User: The target is Control of competence regulator ComK, YlbF/YmcA, from Pelosinus: MRFLHKYIEDPFVSNLVNELDGFIDDRRNRAFRQYHKTEEYQKMAAEIEKLREQLSSLDEKLLEQYETVVFQEQNYTSTHEYLQGVLDGIVLRNVFYSLHLNEPAK

The starting nanobody, numbered sequentially, is: QVQLVESGGGLVQSGDSLRLSCTASGRLSDLDTVGWYRQAPGKRRELVADILLSGSPEYADSVKGRFTISRDNTKDTVYLQMNSLKPEDTAVYYCNAVRFRLYRQYWGKGTQVTVSS

This is the structural model for those sequences.
Amino acid sequence: MRFLHKYIEDPFVSNLVNELDGFIDDRRNRAFRQYHKTEEYQKMAAEIEKLREQLSSLDEKLLEQYETVVFQEQNYTSTHEYLQGVLDGIVLRNVFYSLHLNEPAK
Amino acid sequence: QVQLVESGGGLVQSGDSLRLSCTASGRLSDLDTVGWYRQAPGKRRELVADILLSGSPEYADSVKGRFTISRDNTKDTVYLQMNSLKPEDTAVYYCNAVRFRLYRQYWGKGTQVTVSS
């Protein structure tokens, strides 16, 4: 996970992040598996395929280069967003637990 | 561009087994999910099974316990082991691969599976 390595220089923490990398990728892909089944995803995929066919007829190699860079950017961004979502979920669970137990906010 | 080539279809009797193979022209590890859909005459194409890059499988309810999907990244191939076949399993089976965030799907040409009584 290259973006976390950029921000974490501690070798112990870096090793822990590498061990979690495969797990995070799997959890992210499980979410996309559910989205992939939706009509919304399939409609978007059809629109993208139609436009891609038009662009491919103009310059397939340039199109492939563009897609590679976009995919790399999306991978970095979505990995960060997923991790932030996990952290936010932990916070929200603790807040809900505190409110459910009728504990006063401090 | 990824090409998917299916093999292993055929005519069998009820209760028999078949093993389908799907070989990708590129690296299988570059695909977020690879799996199998089937389409019987006059019916919509339906998911049979898929497998994530991590090896996590998912199955349609109608095939759970009978079908097993697996992947071999060293051969860039995904397998569907189909046991206890029923006439209802008769369909054209299509290999499908997805790059989720590129909204890219790839389809094989299909292989016929026919299960007679």

Model: All structures and outcomes here come from comparing computed models of the complex, not from measurements.

User: The first candidate has glutamate in place of Gln105, in the binder's CDR3. What happens?

Model: Gln105 hydrogen-bonds to the target's Gln42. The candidate ranks worse. It has no reliable pose to inspect, but a neutral amide may suit this spot better than a negative charge.

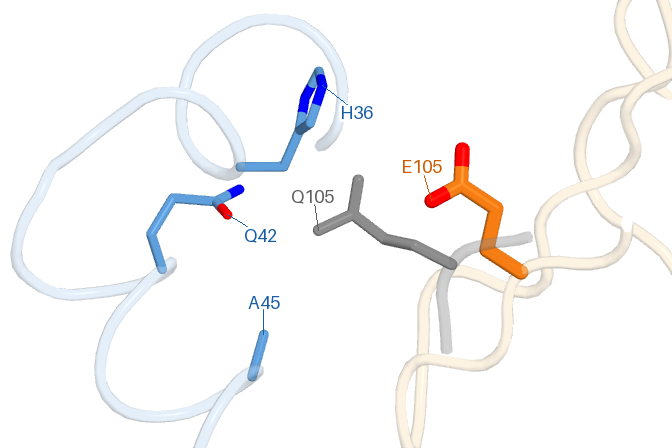
Glutamate (orange) replaces Gln105 (gray) near target residues His36, Gln42 and Ala45 (blue). Each close-up shows one of several predicted models, with close polar atoms joined by dashes; the text goes by what most predictions agree on, which may be fewer bonds.

User: What about proline in place of Arg101, also in CDR3?

Model: Arg101 lies against the target's Phe32 and Gln74 and hydrogen-bonds to its Asn75 and Ser78, close to the like charge of its Arg28. Predicted binding is greatly reduced, and the binder's placement becomes uncertain. Proline lacks arginine's reach and may also distort the loop.

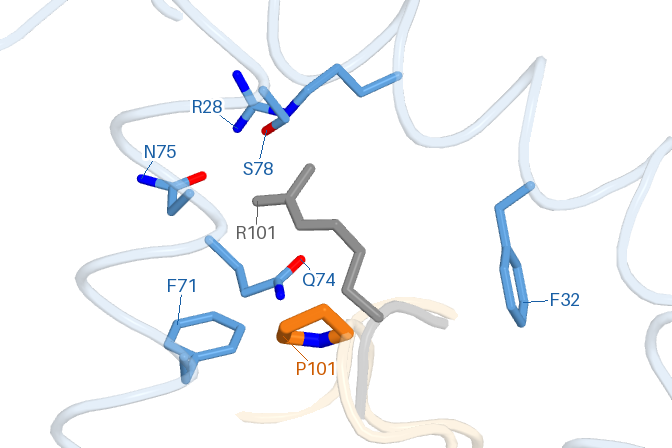
Proline replaces Arg101 near target residues Arg28, Phe32, Gln74, Asn75 and Ser78.

User: And glycine in place of Tyr103?

Model: This CDR3 tyrosine hydrogen-bonds to the target's Tyr35 and nestles among its Tyr35, Tyr41, Met44, Ala45 and Ile48. The candidate is expected to be a weaker binder. No dependable pose emerges, but glycine probably leaves that hydrophobic patch uncovered.

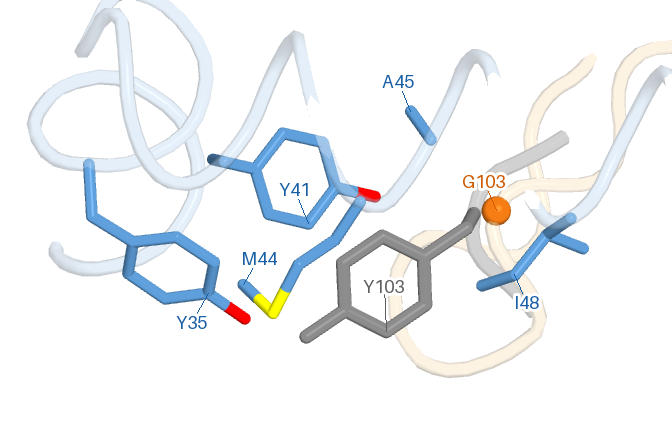
Glycine replaces Tyr103 near target residues Tyr35, Tyr41, Met44, Ala45 and Ile48.

User: How does tyrosine in place of Phe100 fare?

Model: Phe100, in CDR3, rests against the target's Asn29, Phe32, Arg33 and His36, with a backbone hydrogen bond to its Tyr41. Predicted binding is essentially unchanged, and the parent sequence stays. Tyrosine keeps these contacts except Asn29, while the binder's Gln105 loses its bond to target Gln42. The shared aromatic ring seems to do the work.

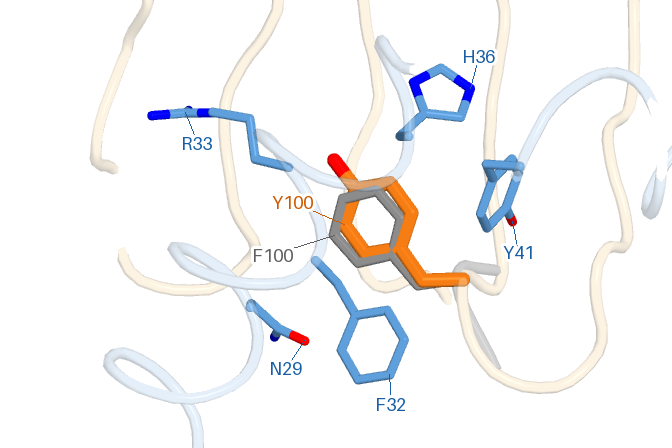
Tyrosine replaces Phe100 near target residues Asn29, Phe32, Arg33, His36 and Tyr41.

User: And valine in place of Phe100?

Model: This removes the ring lying along the target helix from Asn29 to His36. The mutation is predicted to be damaging, with no trustworthy pose. Since tyrosine is tolerated, valine is probably too small to cover that surface.

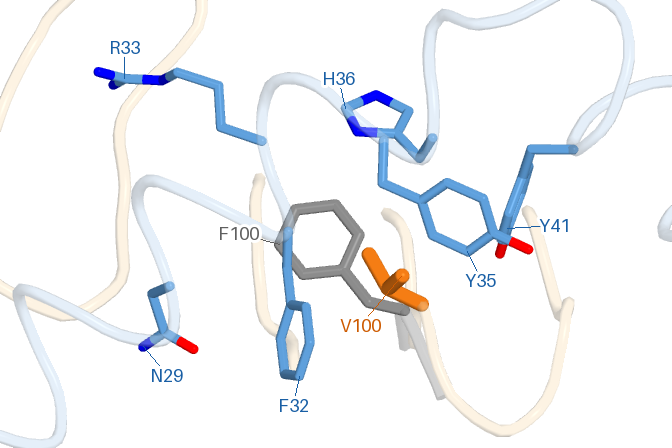
Valine replaces Phe100 near target residues Asn29, Phe32, Arg33 and His36.

User: In CDR2, what does asparagine in place of Leu53 do?

Model: Leu53 has no consistent contact with the target. This candidate ranks far better and becomes the parent sequence. Asn53 only grazes target Asp25. Elsewhere, the binder's Leu47 meets target Lys37, its Asp50 forms a salt bridge with that lysine, and its Ser56 trades a hydrogen bond to target Arg30 for one to Arg33. Binder Leu52 leaves target Asn29 and Arg30. Asparagine's own contact does not explain the gain; the loop may settle differently.

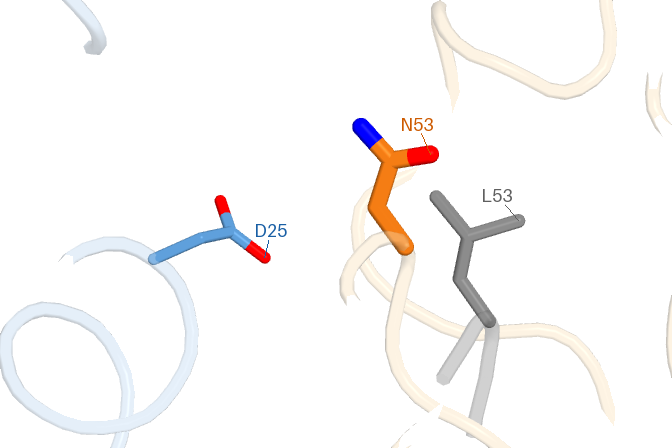
Asparagine replaces Leu53 near target residue Asp25.

User: With Asn53 carried forward, what about methionine in place of Arg101?

Model: Arg101 now hydrogen-bonds to the target's Asn29 and the backbone of its Arg28, still touching Phe32 and Gln74. Predicted binding is reduced. Methionine lies against target Arg28, Phe32, Phe71, Gln74 and Asn75, while the binder's Leu47 and Asp50 lose target Lys37. Nonpolar packing apparently cannot make up for arginine's hydrogen bonds.

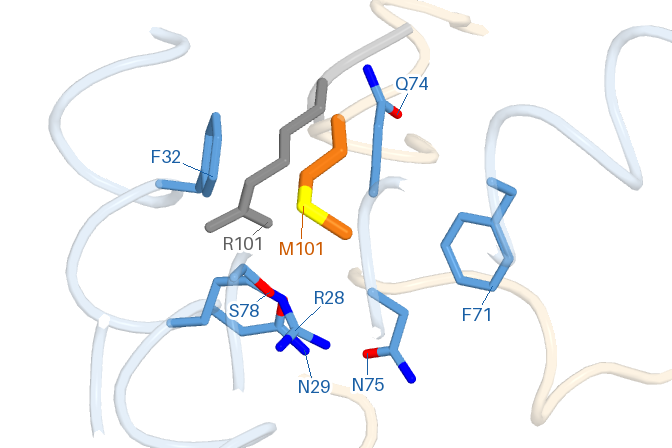
Methionine replaces Arg101 near target residues Arg28, Phe32, Phe71, Gln74 and Asn75.

User: What follows from tyrosine in place of Glu58?

Model: Glu58, in CDR2, forms salt bridges with the target's Arg33 and Lys37 and a hydrogen bond with its Gln34. The candidate ranks far worse. Tyrosine keeps only the packing against Arg33, and the binder's Leu47 and Asp50 also part from Lys37. This basic patch likely needs a negatively charged partner.

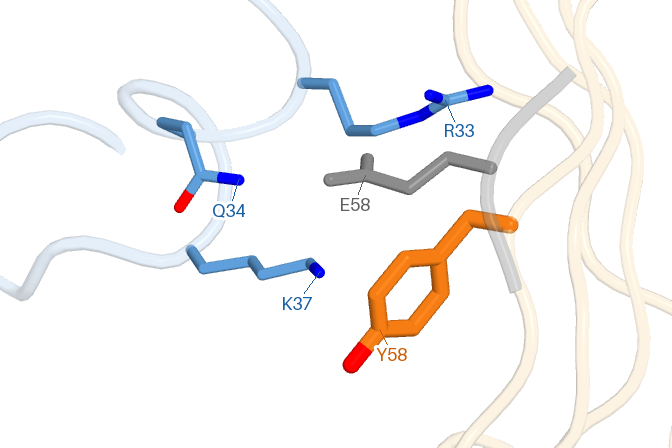
Tyrosine replaces Glu58 near target residues Arg33, Gln34 and Lys37.

User: How about arginine in place of Ser54?

Model: Ser54, in CDR2, touches the target's Gly22 and Asp26 and has a backbone hydrogen bond to its Asp25. Predicted binding is improved, so Arg54 joins Asn53 in the parent sequence. Arginine keeps that bond and leans on Asp25, though it approaches the positive charge of target Arg2. The binder's Gly55 gains a backbone bond to Asp25, and its Leu52 reaches target Asp25 and Asn29. The contacts to target Lys37 and Arg33 that arrived with Asn53 disappear. A closer fit against this acidic stretch plausibly outweighs those losses.

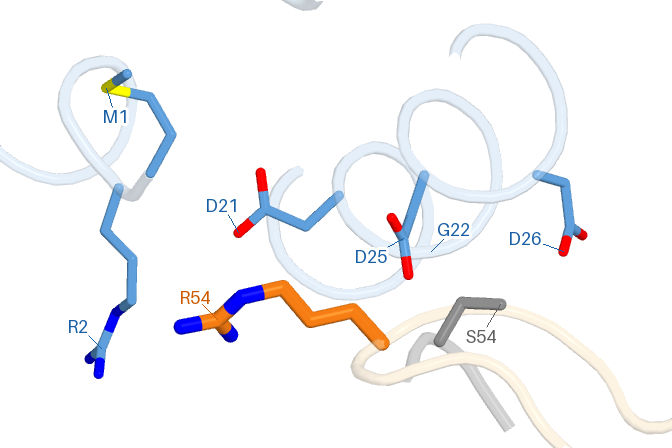
Arginine replaces Ser54 near target residues Arg2, Asp21, Gly22, Asp25 and Asp26.

User: On that parent sequence, what about phenylalanine in place of Arg101?

Model: Arg101 still bonds to the target's Asn29 and Arg28 backbone and rests on its Phe32 and Gln74. A much weaker binder is expected, and its pose is unresolved. A ring might seem suited to Phe32, but it cannot supply those hydrogen bonds and may fit less easily than flexible methionine.

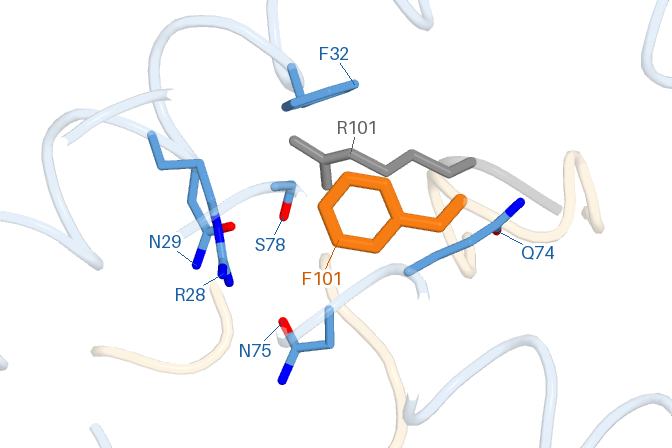
Phenylalanine replaces Arg101 near target residues Arg28, Asn29, Phe32 and Gln74.

User: And tyrosine in place of Asp50?

Model: Asp50, in CDR2, holds the target's Arg33 through a salt bridge and a backbone hydrogen bond. The mutation is predicted to be severely damaging. The new contacts cannot be assigned reliably, but lost charge, added bulk or both could be responsible.

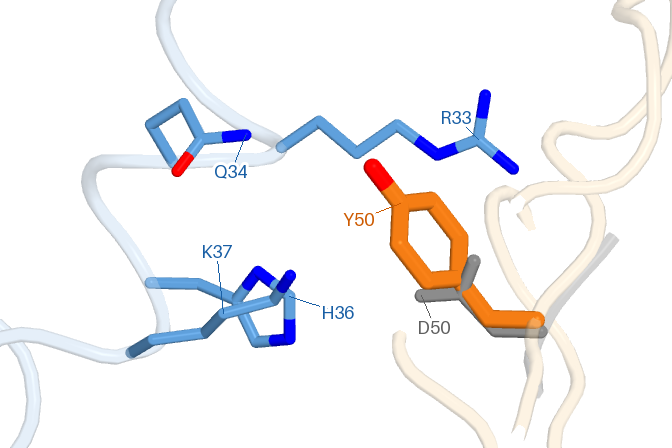
Tyrosine replaces Asp50, overlaid on the parent's pose, near target residues Arg33, Gln34, His36 and Lys37.

User: What happens with lysine in place of Arg101?

Model: The arginine's hydrogen bonds go to target Arg28 and Asn29, and its packing to Phe32 and Gln74. The lysine candidate ranks far worse. It keeps Phe32 and bonds to target Ser78, but loses the original hydrogen bonds while staying near positively charged Arg28. Binder Leu52 also slips off target Asp25 and Asp26. The position seems to depend on arginine's broad guanidinium group, for which charge alone is no substitute.

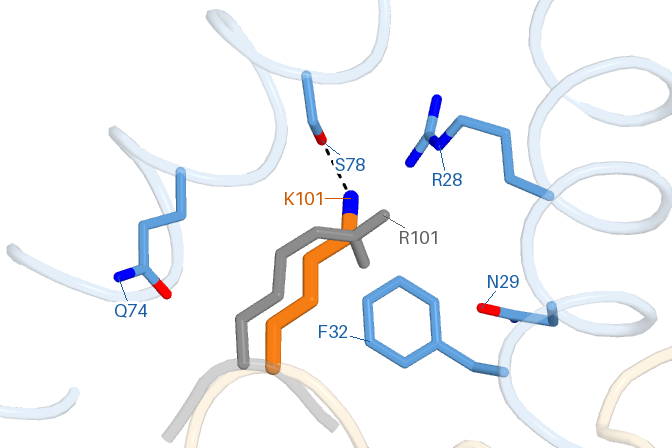
Lysine replaces Arg101 near target residues Arg28, Asn29, Phe32, Gln74 and Ser78.

User: In CDR1, how does tyrosine in place of Asp32 do?

Model: The binder's Asp32 sits against the target's Phe71. Predicted binding falls sharply, and no convincing pose is found. That contact alone does not explain the drop, though there may be too little room for a ring.

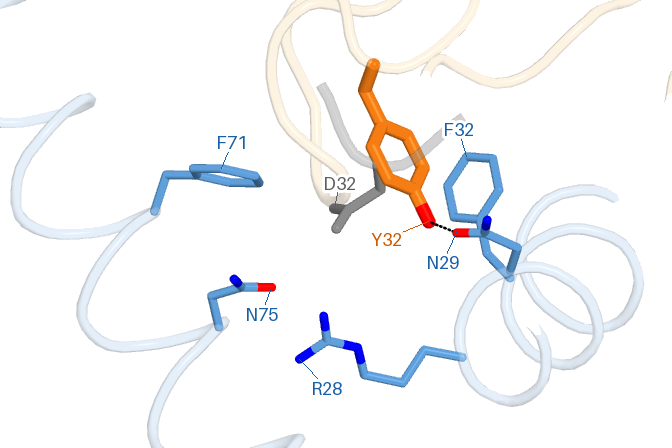
Tyrosine replaces Asp32 near target residues Arg28, Asn29, Phe32, Phe71 and Asn75.

User: What about asparagine in place of Asp50?

Model: Asp50 pairs with the target's Arg33. This candidate is expected to be a far weaker binder, with no settled placement. Asparagine is nearly the same size as aspartate but neutral, so the lost charge is the likeliest cause, which also fits the tyrosine result.

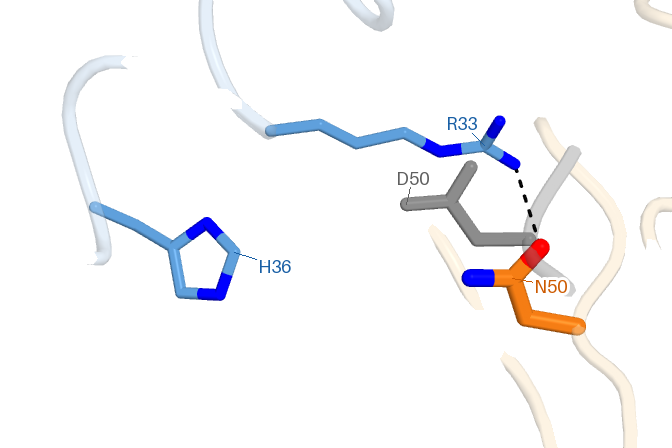
Asparagine replaces Asp50 near target residues Arg33 and His36.

User: Back in CDR3, what does leucine in place of Arg99 do?

Model: Arg99 leans on the target's Phe71. The candidate ranks far worse. Leucine still touches Phe71 and adds a backbone hydrogen bond to target Tyr41. Among other shifts, binder Asp32 loses Phe71, and binder Leu52 and Arg54 loosen their hold on target Asp25. The local contacts do not account for the result; arginine may help position the loops.

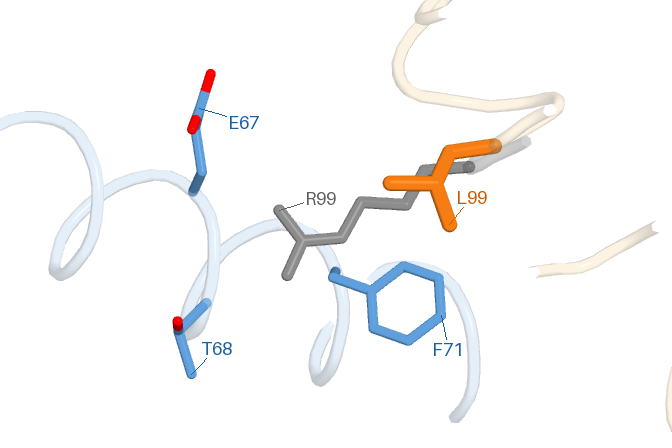
Leucine replaces Arg99 near target residues Glu67, Thr68 and Phe71.

User: And glycine in place of Leu52?

Model: Leu52, in CDR2, spans the target's Asp25, Asp26, Asn29 and Arg33. The mutation is predicted to be highly damaging. Glycine merely brushes Asp25 and Asn29, the binder's Asp50 and Ser56 lose their backbone bonds to Arg33, and its Val98 leaves target His36. Leucine probably fills space along the helix and steadies its neighbours.

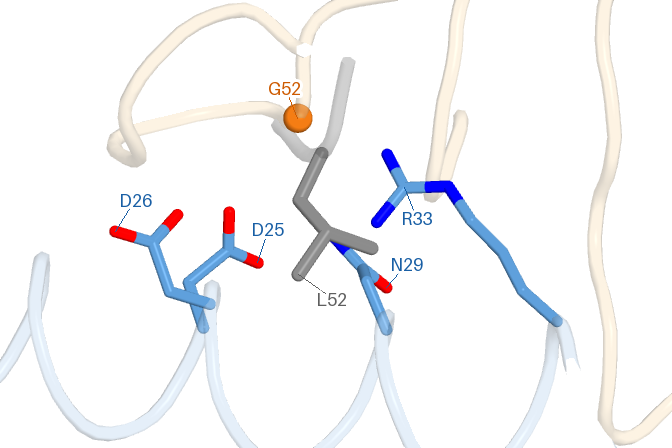
Glycine replaces Leu52 near target residues Asp25, Asp26, Asn29 and Arg33.

User: How does aspartate in place of Arg99 fare?

Model: In the parent sequence, Arg99 contacts target Phe71. Predicted binding is greatly reduced, and the pose is too uncertain to read. Nearby target Glu67 might repel aspartate, but neutral leucine also fares badly, suggesting that arginine's length or positive charge matters.

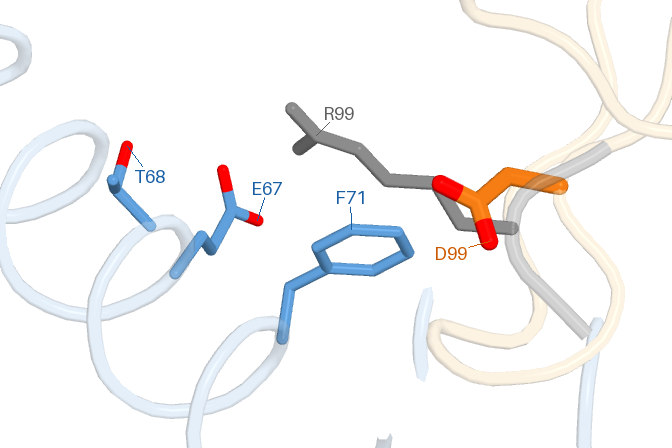
Aspartate replaces Arg99 near target residues Glu67, Thr68 and Phe71.

User: Which design is best overall?

Model: The one with asparagine in place of Leu53 and arginine in place of Ser54. It ranks far better than the start, and its interface is predicted with moderate confidence.

Its sequence is: QVQLVESGGGLVQSGDSLRLSCTASGRLSDLDTVGWYRQAPGKRRELVADILNRGSPEYADSVKGRFTISRDNTKDTVYLQMNSLKPEDTAVYYCNAVRFRLYRQYWGKGTQVTVSS

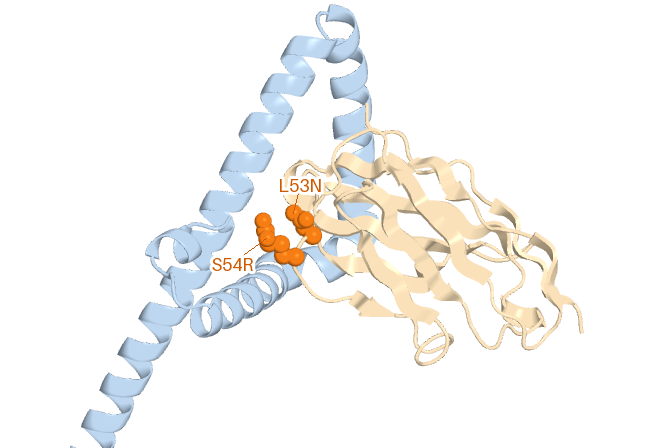
The final complex shows the target in pale blue and the binder in pale orange, with Asn53 and Arg54 as orange spheres.

User: What does this target want from a binder?

Model: The predictions favor an interface carried by CDR3 and CDR2. In CDR3, they favor an aromatic ring at position 100 against target Phe32, Arg33 and His36, and tyrosine at 103 on the hydrophobic patch around target Tyr35 and Met44. Arginine is preferred at 101, where it hydrogen-bonds to the target helix, and at 99, for less clear reasons. Glutamine suits 105, opposite target Gln42.

In CDR2, they favor acidic side chains at 50 and 58, facing the basic patch of target Arg33 and Lys37, and leucine's bulk at 52. The gains come near target Asp25, with small, polar asparagine at 53 and arginine at 54.

The predictions argue against neutralizing those acids, shrinking binder positions 52, 100 or 103, putting tyrosine at binder position 32, or replacing Arg99 or Arg101. Even conservative swaps, such as lysine at 101 or asparagine at 50, are expected to cost a great deal of binding.